# A nanobody against the U11/U12 small nuclear ribonucleoprotein 25 kDa protein

The surface this nanobody covered was a patchwork of strands, loops and short helical stretches, with aromatic and methionine side chains lying among polar and charged ones. It belonged to the U11/U12 small nuclear ribonucleoprotein 25 kDa protein from Laurasiatheria, a component of the minor spliceosome. All the structures and binding effects that follow were inferred by computation, and none was observed in an experiment.

The target sequence: MVVQDPLLCDLPIQVTLEEVNSQIALEYGQAMTVRVCKMDGEVMPVVVVQNATVLDLKKAIQRYVQLRQEREGGIQHISWSYVWRTYHLTSAGEKLTEDRKKLRDYGIRNRDEVSFIKKLRQK

The starting nanobody: QVQLQESGGGLVQAGGSLRLSCAASGSSISDLQTGWYRQAPGKQREFVAISAGGETDYAGSVKGRFTISRDNAKNTVYLQMNSLEPEDTAVYYCNVDDALGSYWGQGTQVTVSA

Backbone model:
């Protein structure tokens, strides 16, 4: 039985409202979905604004994972600093190496796939 | 794809020690985030220890008693568990993350008797 602490029952409305606003932005063409492919084969439909940068996508990935864990009872400890030091995001064979560059400038459009590639390992 | 095999569990008296091993195959884990989790009967799986990029972190309940380490030559992660308490009784799972892909072993039972 999961203990329902009152603190857990009162999750911030901002989390719920954030998702509603993202869906509205999608419906009105102000946002797009990036299909982020994990190494284990799962695809995460991450929503960003149309003019999002690579950094914005990274933050949206972190938020997506955090929300899923809070809702599904996931407890996996993730070091995001380690993730971003270890992997590049990549799309259509191009590494997304410039955090301030816009996704559209990499040619990334609604429903396009982005995946991870390991950075060159230091020996 | 990473495949994980835990070993080293068993029955031990309170105050005792065990070392759990997690042998990985399919790819090297030396550059991956690795961790240990546990699940006691009737409870949710909980975090125990993590190792990423030379840094480690522990759940408060095991800090100072448990140590995560690795042996790159054997592609193996360890959990040294000292000063075991009955509350440490659980199935212990090894976890590896590769680009947010999560891989788990089948678990190894640790039972600590009073």
């Amino acid at each position: 039985m999961v203990v329902q602490d009152p603190l857990l029952c009162d999750l911030p409305i901002q989390v719920t409202l954030e998702e509603v606003n993202s869906q509205i932005a999608l419906e009105y063409g102000q946002a797009m979905t990036v299909r982020v492919c994990k190494m284990d084969g799962e695809v995460m439909p991450v929503v960003v604004v149309q003019n999002a940068t690579v950094l914005d996508l990274k933050k949206a990935i972190q938020r997506y994972v955090q929300l899923r864990q809070e809702r599904e009872g996931g407890i996996q400890h993730i070091s995001w600093s380690y993730v971003w030091r270890t992997y590049h995001l990549t799309s259509a064979g191009e590494k997304l190496t410039e955090d301030r560059k816009k996704l559209r400038d990499y040619g990334i459009r609604n429903r396009d796939e982005v995946s991870f590639i390991k950075k060159l390992r230091q020996k | 794809q990473v495949q994980l095999q835990e070993s080293g569990g068993g029955l031990v008296q309170a105050g005792g020690s065990l070392r759990l091993s997690c042998a990985a195959s399919g790819s090297s884990i030396s550059d991956l985030q690795t961790g240990w989790y546990r699940q006691a009967p009737g409870k949710q799986r909980e975090f125990v220890a993590i190792s990423a990029g030379g840094e480690t972190d522990y759940a408060g309940s095991v800090k100072g008693r448990f140590t995560i380490s690795r042996d790159n030559a054997k592609n193996t992660v360890y959990l040294q568990m000292n000063s075991l308490e009955p509350e440490d009784t659980a199935v212990y799972y090894c976890n590896v993350d590769d680009a947010l892909g999560s891989y788990w072993g089948q678990g190894t039972q640790v039972t600590v008797s009073a």

Residues are numbered sequentially along each chain, without an antibody numbering scheme. At the outset, the binder's CDR3 lay against target residues Lys38 to Asp40, Gln76, Ile78, Trp80, Tyr87 and Phe116. CDR1 and CDR2 met the target's Tyr82 and His77, while framework residues covered its loop from Ile75 to His77. Each trial made one swap in the parent sequence, meaning the best design up to that point.

## Trial 1: Leu100→Met

We begin in CDR3, where the binder's Leu100 nestled against the target's Lys38, Ile78, Trp80 and Phe116, and its backbone hydrogen-bonded to Lys38. Methionine here was expected to reduce affinity sharply. The variant could not be placed on the target with confidence, so there were no new contacts to inspect. Perhaps this largely hydrophobic site preferred a compact, branched side chain to a longer, flexible one.

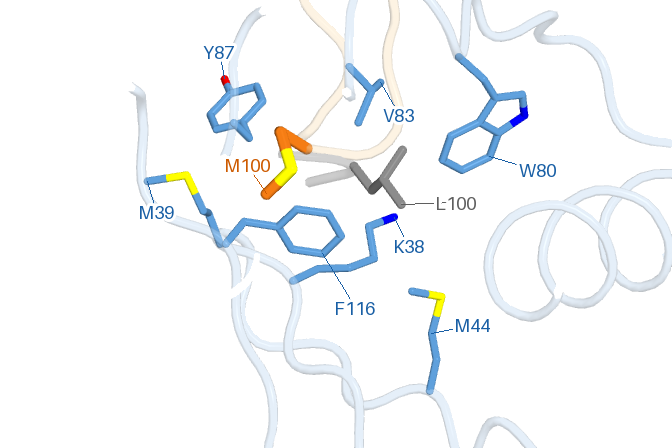
Leu100→Met near target Lys38, Trp80 and Phe116, with the old side chain gray, the new one orange and the target's residues blue. These views use one predicted model apiece and draw its polar contacts as dashes; a bond that most other predictions lack is treated as absent in the text.

## Trial 2: Ala99→Val

Next door, the binder's Ala99 touched the target's Met39, Tyr87 and Phe116, with a backbone hydrogen bond to Tyr87. The valine variant was expected to be a much weaker binder. It too lacked a reliable binding geometry. Valine branches right beside the backbone, and there may have been no room for that.

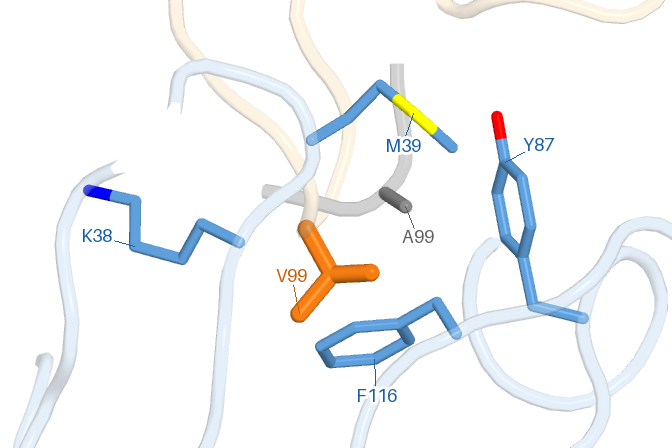
Ala99→Val, laid onto the earlier design's pose, with target Lys38, Met39, Tyr87 and Phe116.

## Trial 3: Ala99→Phe

What about an aromatic ring in place of that same alanine, beside the target's Tyr87 and Phe116? A large loss of affinity was expected, and the model settled on no trustworthy complex. Aromatic neighbours can welcome another ring, but only given space, and this position appeared to have little. The starting design remained the parent sequence.

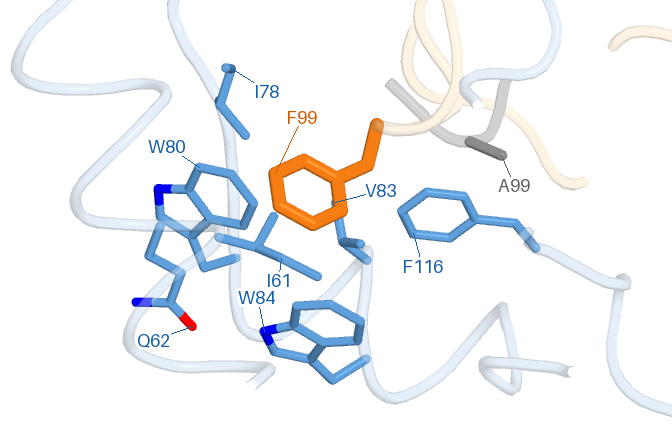
Ala99→Phe, laid onto the earlier design's pose, with target Ile78, Trp80, Val83 and Phe116.

## Trial 4: Asp97→Leu

The binder's Asp97, also in CDR3, made a hydrogen bond to the target's Gln76. Swapping it for leucine was expected to enhance affinity, and this variant became the parent sequence.

Leucine rested against both Gln76 and Ile78. Elsewhere, the binder's Ala99 gained a backbone-to-backbone hydrogen bond with target Met39, while Leu100 lost its bond to Lys38. Burying a carboxylate costs it favorable contact with water, so covering Ile78 with a hydrophobic side chain was probably the better bargain.

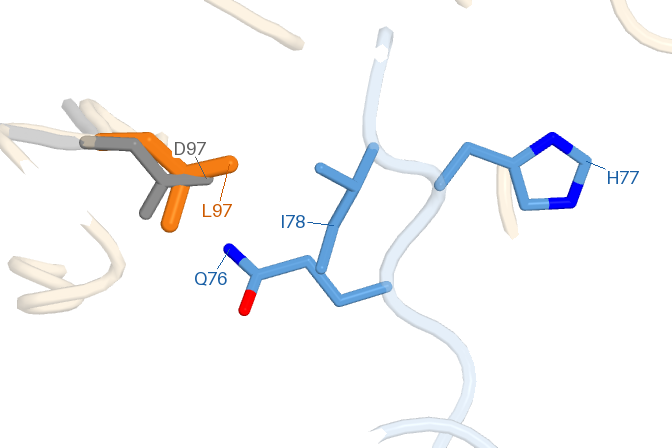
Asp97→Leu beside target Gln76, His77 and Ile78.

## Trial 5: Leu97→Ser

The newly installed leucine, lying on the target's Gln76 and Ile78, was then exchanged for serine. This was expected to reduce affinity greatly.

Serine hydrogen-bonded to Gln76 but left Ile78 behind. The binder's Gln33 gained contact with target Tyr82, yet hydrogen bonds disappeared from binder Gln33 to target His77, from Asn95 to Gln76 and from Ala99 to Met39. A small polar group seemed a poor substitute for hydrophobic cover.

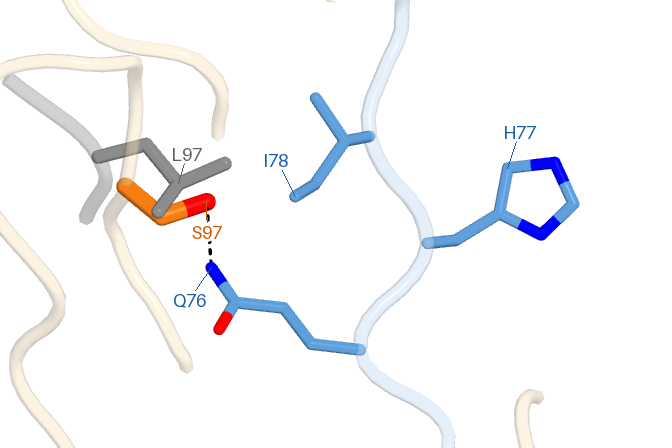
Leu97→Ser with target Gln76, His77 and Ile78.

## Trial 6: Leu97→Phe

Phenylalanine offered a larger hydrophobic group where the binder's Leu97 met target Gln76 and Ile78. The result was expected to be a far weaker binder. The ring touched the same residues as leucine, so the contacts did not explain the loss. Shape may have mattered as much as hydrophobicity, with a flat, rigid ring fitting less comfortably.

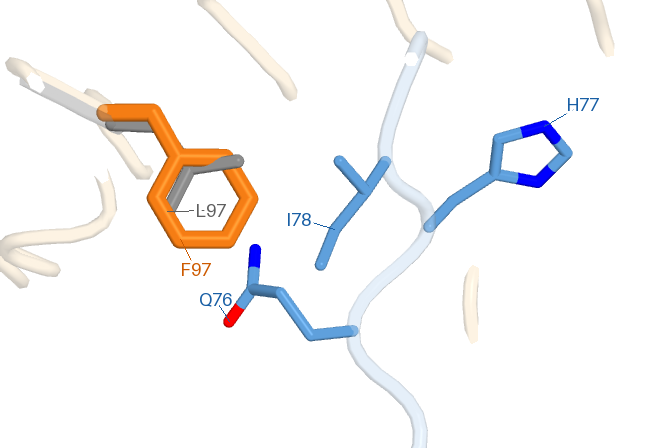
Leu97→Phe alongside target Gln76, His77 and Ile78.

## Trial 7: Asp31→Gln

Now to CDR1. In the parent sequence, Asp31 lay against the target's Lys118 and formed a salt bridge with it, while its backbone hydrogen-bonded to Tyr82. With glutamine, affinity was expected to stay about the same.

Glutamine kept the backbone bond and leaned on target Arg121 instead. The salt bridge was apparently dispensable, as often happens where water competes for both charges.

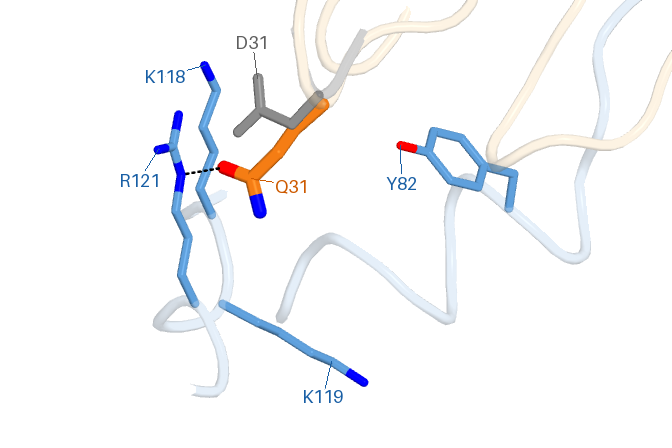
Asp31→Gln among target Tyr82, Lys118 and Arg121.

## Trial 8: Leu32→Lys

The binder's Leu32 only grazed the target's Tyr82, Tyr87 and Lys118. The lysine variant was expected to be neither a stronger nor a weaker binder.

Lysine brushed the tyrosines just as lightly, and the bond between binder Ala99 and target Met39 dropped out. This side chain was probably too peripheral for its charge to matter.

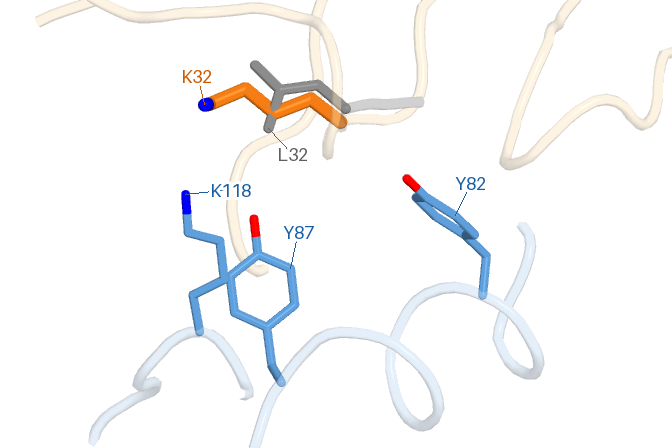
Leu32→Lys near target Tyr82, Tyr87 and Lys118.

## Trial 9: Gly53→Asp

In CDR2, Gly53 sat at the edge of contact with the target's Tyr82 and Arg85. Aspartate in its place was expected to reduce affinity, and the swap was not kept.

Yet aspartate pressed against Tyr82 and made a salt bridge with Arg85. Those contacts did not account for the outcome. The loop may have needed glycine's backbone freedom, or the new charge may have lost more hydration than it repaid.

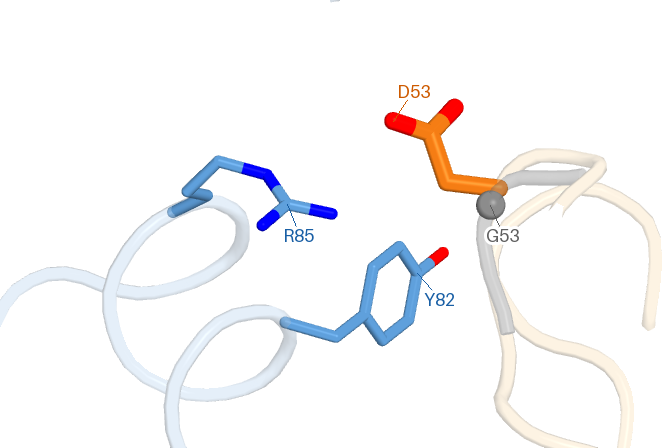
Gly53→Asp facing target Tyr82 and Arg85.

## Trial 10: Leu97→Asn

Back in CDR3, asparagine replaced the leucine that covered the target's Gln76 and Ile78. This variant was expected to be a weaker binder.

Asparagine made only glancing contact with Gln76, Ile78 and Tyr87, and binder Ala99 lost its bond to target Met39. Asparagine resembles leucine in outline but is polar, which suggested that the position needed leucine's nonpolar character as well as its shape.

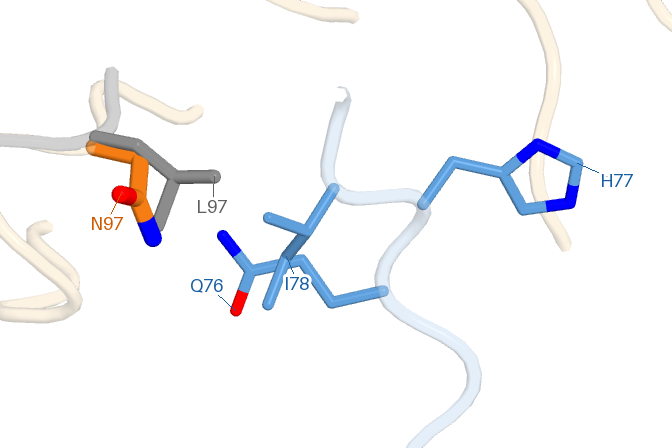
Leu97→Asn next to target Gln76, His77 and Ile78.

## Trial 11: Ala99→Val

Valine was tried again, now with Leu97 present. In this parent sequence, Ala99 touched the target's Met39, Tyr87 and Phe116, and its backbone hydrogen-bonded to Met39 and Tyr87. The swap was expected to reduce affinity severely.

This time there were contacts to examine. Valine still reached Tyr87 and Phe116, but contact with Met39 and the backbone bonds were gone, and the binder's Leu100 came away from Phe116. The extra bulk likely kept the loop from seating, consistent with both earlier enlargements here.

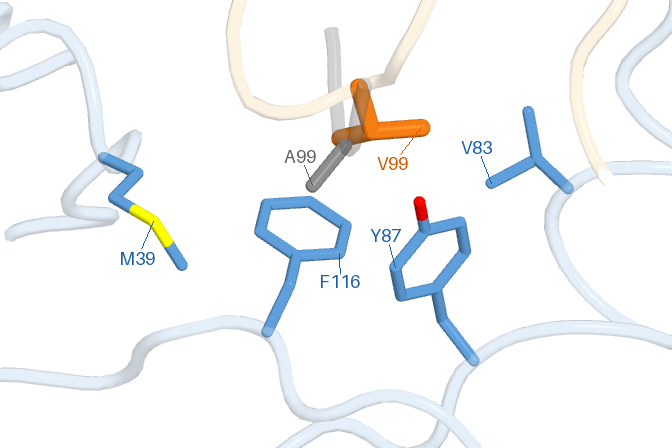
Ala99→Val amid target Met39, Val83, Tyr87 and Phe116.

## Trial 12: Asn95→Leu

At the base of CDR3, the binder's Asn95 hydrogen-bonded to the target's Gln76. For leucine, a drop in affinity was expected.

Leucine touched Gln76 but could not hydrogen-bond through its side chain. The binder's Leu97 lost its hold on Gln76 and Ile78, and Gln33 traded its bond to the target's His77 backbone for contact with Ser79 and Tyr82. Asn95 may therefore have helped keep its neighbours in position.

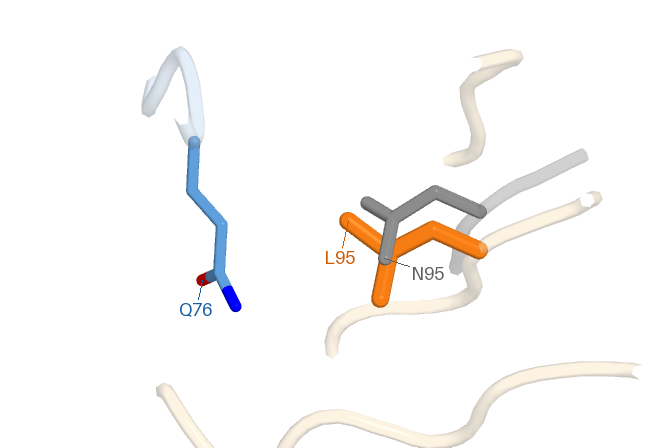
Asn95→Leu beside target Gln76.

## Trial 13: Ala52→Ile

The binder's Ala52, in CDR2, rested on the target's Tyr82. Enlarging it to isoleucine was expected to give a weaker binder.

Isoleucine reached no new partner. Binder Tyr103 gained a hydrogen bond to the target's Met39 backbone, but Gln33 lost its bond to Ser79, and Ala99 its bond to Met39. The larger side chain may have nudged the nanobody out of its preferred seat.

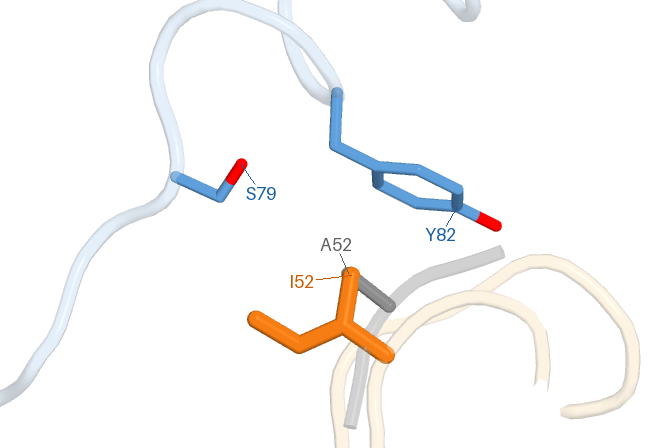
Ala52→Ile with target Ser79 and Tyr82.

## Trial 14: Gly101→Asn

Gly101 in the binder's CDR3 scarcely reached the target's Lys38 and Asp40. Asparagine was expected to leave affinity essentially unchanged.

The new side chain lay along Lys38, Met39 and Asp40. Binder Leu100 regained its backbone bond to Lys38, while Ala99 lost its bond to Met39. Evidently there was room here, but filling it seemed insufficient for a gain.

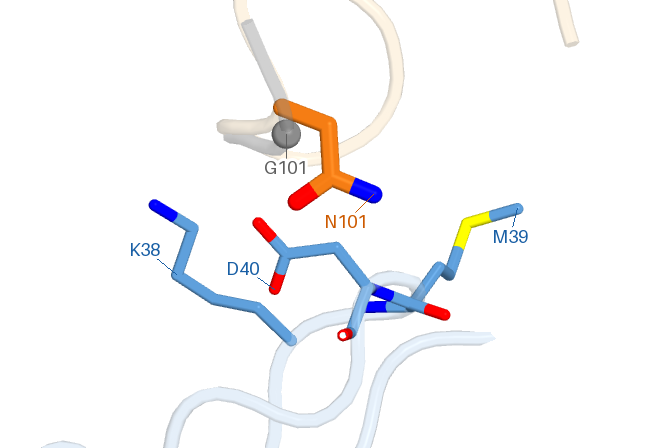
Gly101→Asn along target Lys38, Met39 and Asp40.

## Trial 15: Asp31→Gly

This swap removed the side chain of the binder's Asp31, which had paired with target Lys118 while its backbone bonded to Tyr82. The variant was expected to bind about as well as the parent sequence.

The Tyr82 bond survived. The backbone of binder Ser30 picked up a hydrogen bond to Lys118, and Tyr103 bonded to the target's Met39 backbone. Position 31 appeared to contribute mainly through its backbone.

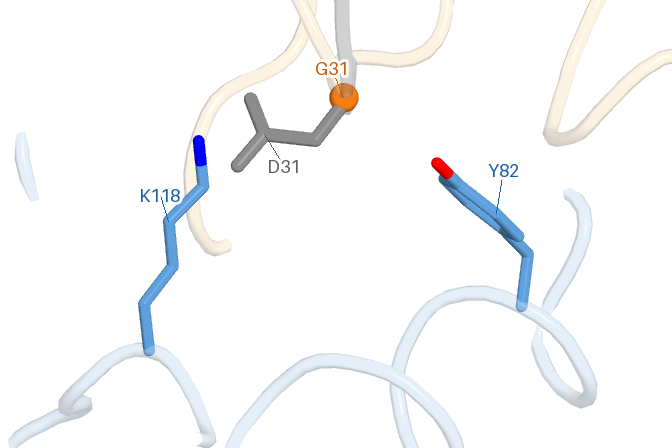
Asp31→Gly near target Tyr82 and Lys118.

## Trial 16: Asn95→Arg

The binder's Asn95, hydrogen-bonded to target Gln76, next gave way to a long, charged arginine. The swap was expected to reduce affinity.

Arginine bonded to the target's His77 backbone instead. Binder Gln33 lost its own bond there and settled against Ser79 and Tyr82, while Leu97 lost contact with Gln76 and Ala99 its bond to Met39. Like leucine at this position, arginine seemed to disturb an arrangement that a short amide supported.

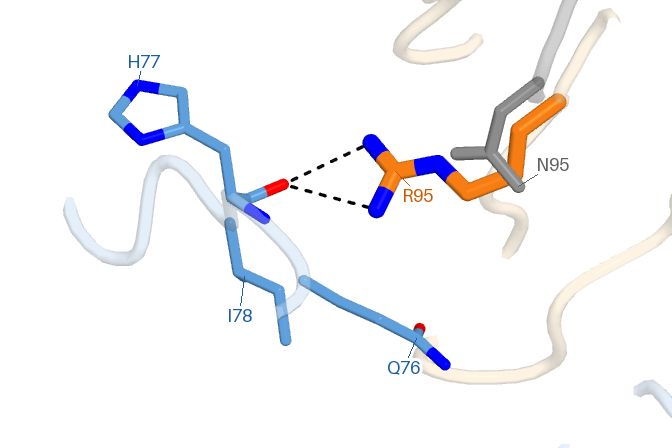
Asn95→Arg by target Gln76, His77 and Ile78.

## Trial 17: Ser102→Asn

The binder's Ser102 also hydrogen-bonded to the target's Gln76. With asparagine, no appreciable change in affinity was expected.

Asparagine preserved that interaction and added a backbone bond to target Asp40, and binder Leu100 bonded to Lys38 again. The additions brought no evident benefit, and either small polar residue seemed able to serve Gln76.

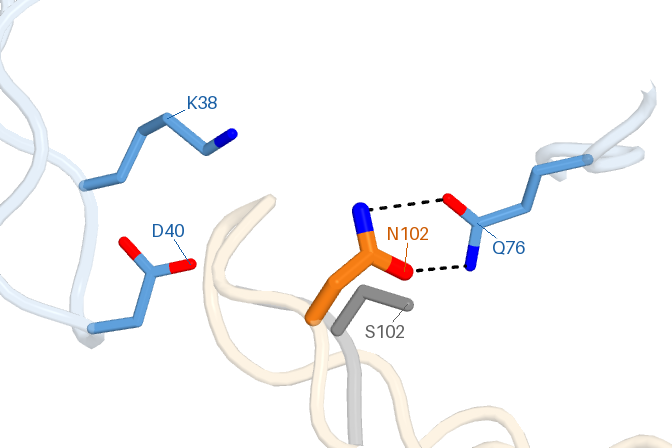
Ser102→Asn with target Lys38, Asp40 and Gln76.

## Trial 18: Asp31→Thr

Threonine then replaced the binder's Asp31, the partner of target Lys118 and Tyr82. The variant was expected to be a comparable binder.

An ordinary hydrogen bond to Lys118 replaced the salt bridge, and the backbone bond to Tyr82 persisted. As with glutamine and glycine, the negative charge seemed optional. The parent sequence still carried only Asp97→Leu.

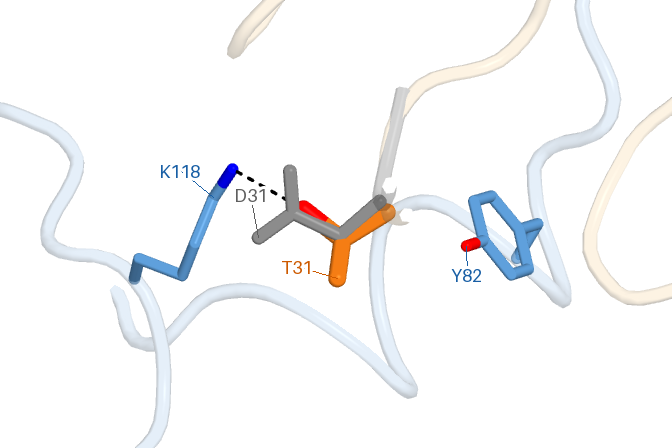
Asp31→Thr beside target Tyr82 and Lys118.

## Trial 19: Gly101→Asp

Aspartate took the place of the binder's Gly101, which lay just within reach of target Lys38 and Asp40. This swap was expected to enhance affinity, and it was kept.

Aspartate lay against Lys38 and Met39 and hydrogen-bonded to the backbone of Met39 and Asp40. Binder Leu100 gained contact with target Met44, although Leu97 left Gln76 and Ala99 lost its contact and bond with Met39. Asparagine had filled this space without those side-chain hydrogen bonds and without a gain. A carboxylate is a strong acceptor for backbone amides, which probably outweighed repulsion from the target's nearby Asp40.

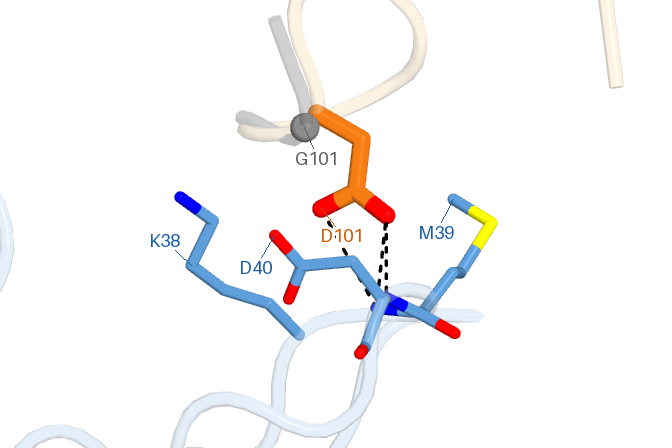
Gly101→Asp against target Lys38, Met39 and Asp40.

## Asp97→Leu/Gly101→Asp

The best design overall carried these two CDR3 swaps. It was expected to be a much stronger binder than the starting nanobody, and its interface was modelled with confidence.

The final sequence: QVQLQESGGGLVQAGGSLRLSCAASGSSISDLQTGWYRQAPGKQREFVAISAGGETDYAGSVKGRFTISRDNAKNTVYLQMNSLEPEDTAVYYCNVLDALDSYWGQGTQVTVSA

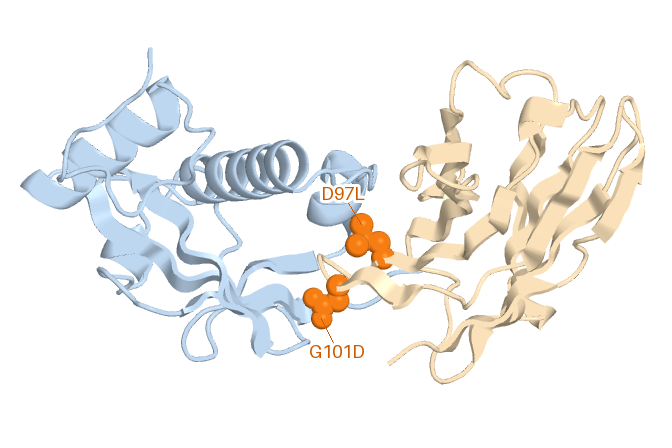
The whole final complex, with the target pale blue, the binder pale orange and the side chains changed by Asp97→Leu/Gly101→Asp as orange spheres.

So what did this target want? The predictions favored a closely fitted CDR3. Binder position 97 did best with leucine over the target's Ile78, ahead of polar residues and phenylalanine. Position 99 called for a small alanine against Tyr87 and Phe116, and position 100 for leucine among Lys38, Met44, Trp80 and Phe116. At position 101, they favored aspartate bonded to the Met39 and Asp40 backbone. The target's Gln76 was well served by asparagine at binder position 95 and serine or asparagine at 102.

Around that core, binder Gln33, Tyr37, Arg45, Phe47 and Ile50 held the target's loop from Ile75 to Ser79, and Asp98 met Met39 and Tyr87, though none was varied. Binder positions 31 and 32 tolerated every swap tried, while alanine at 52 and glycine at 53 were preferred near the target's Tyr82. The predictions argued against extra bulk at 52 or 99, methionine at 100, leucine or arginine at 95, and counting on a new salt bridge alone to improve binding.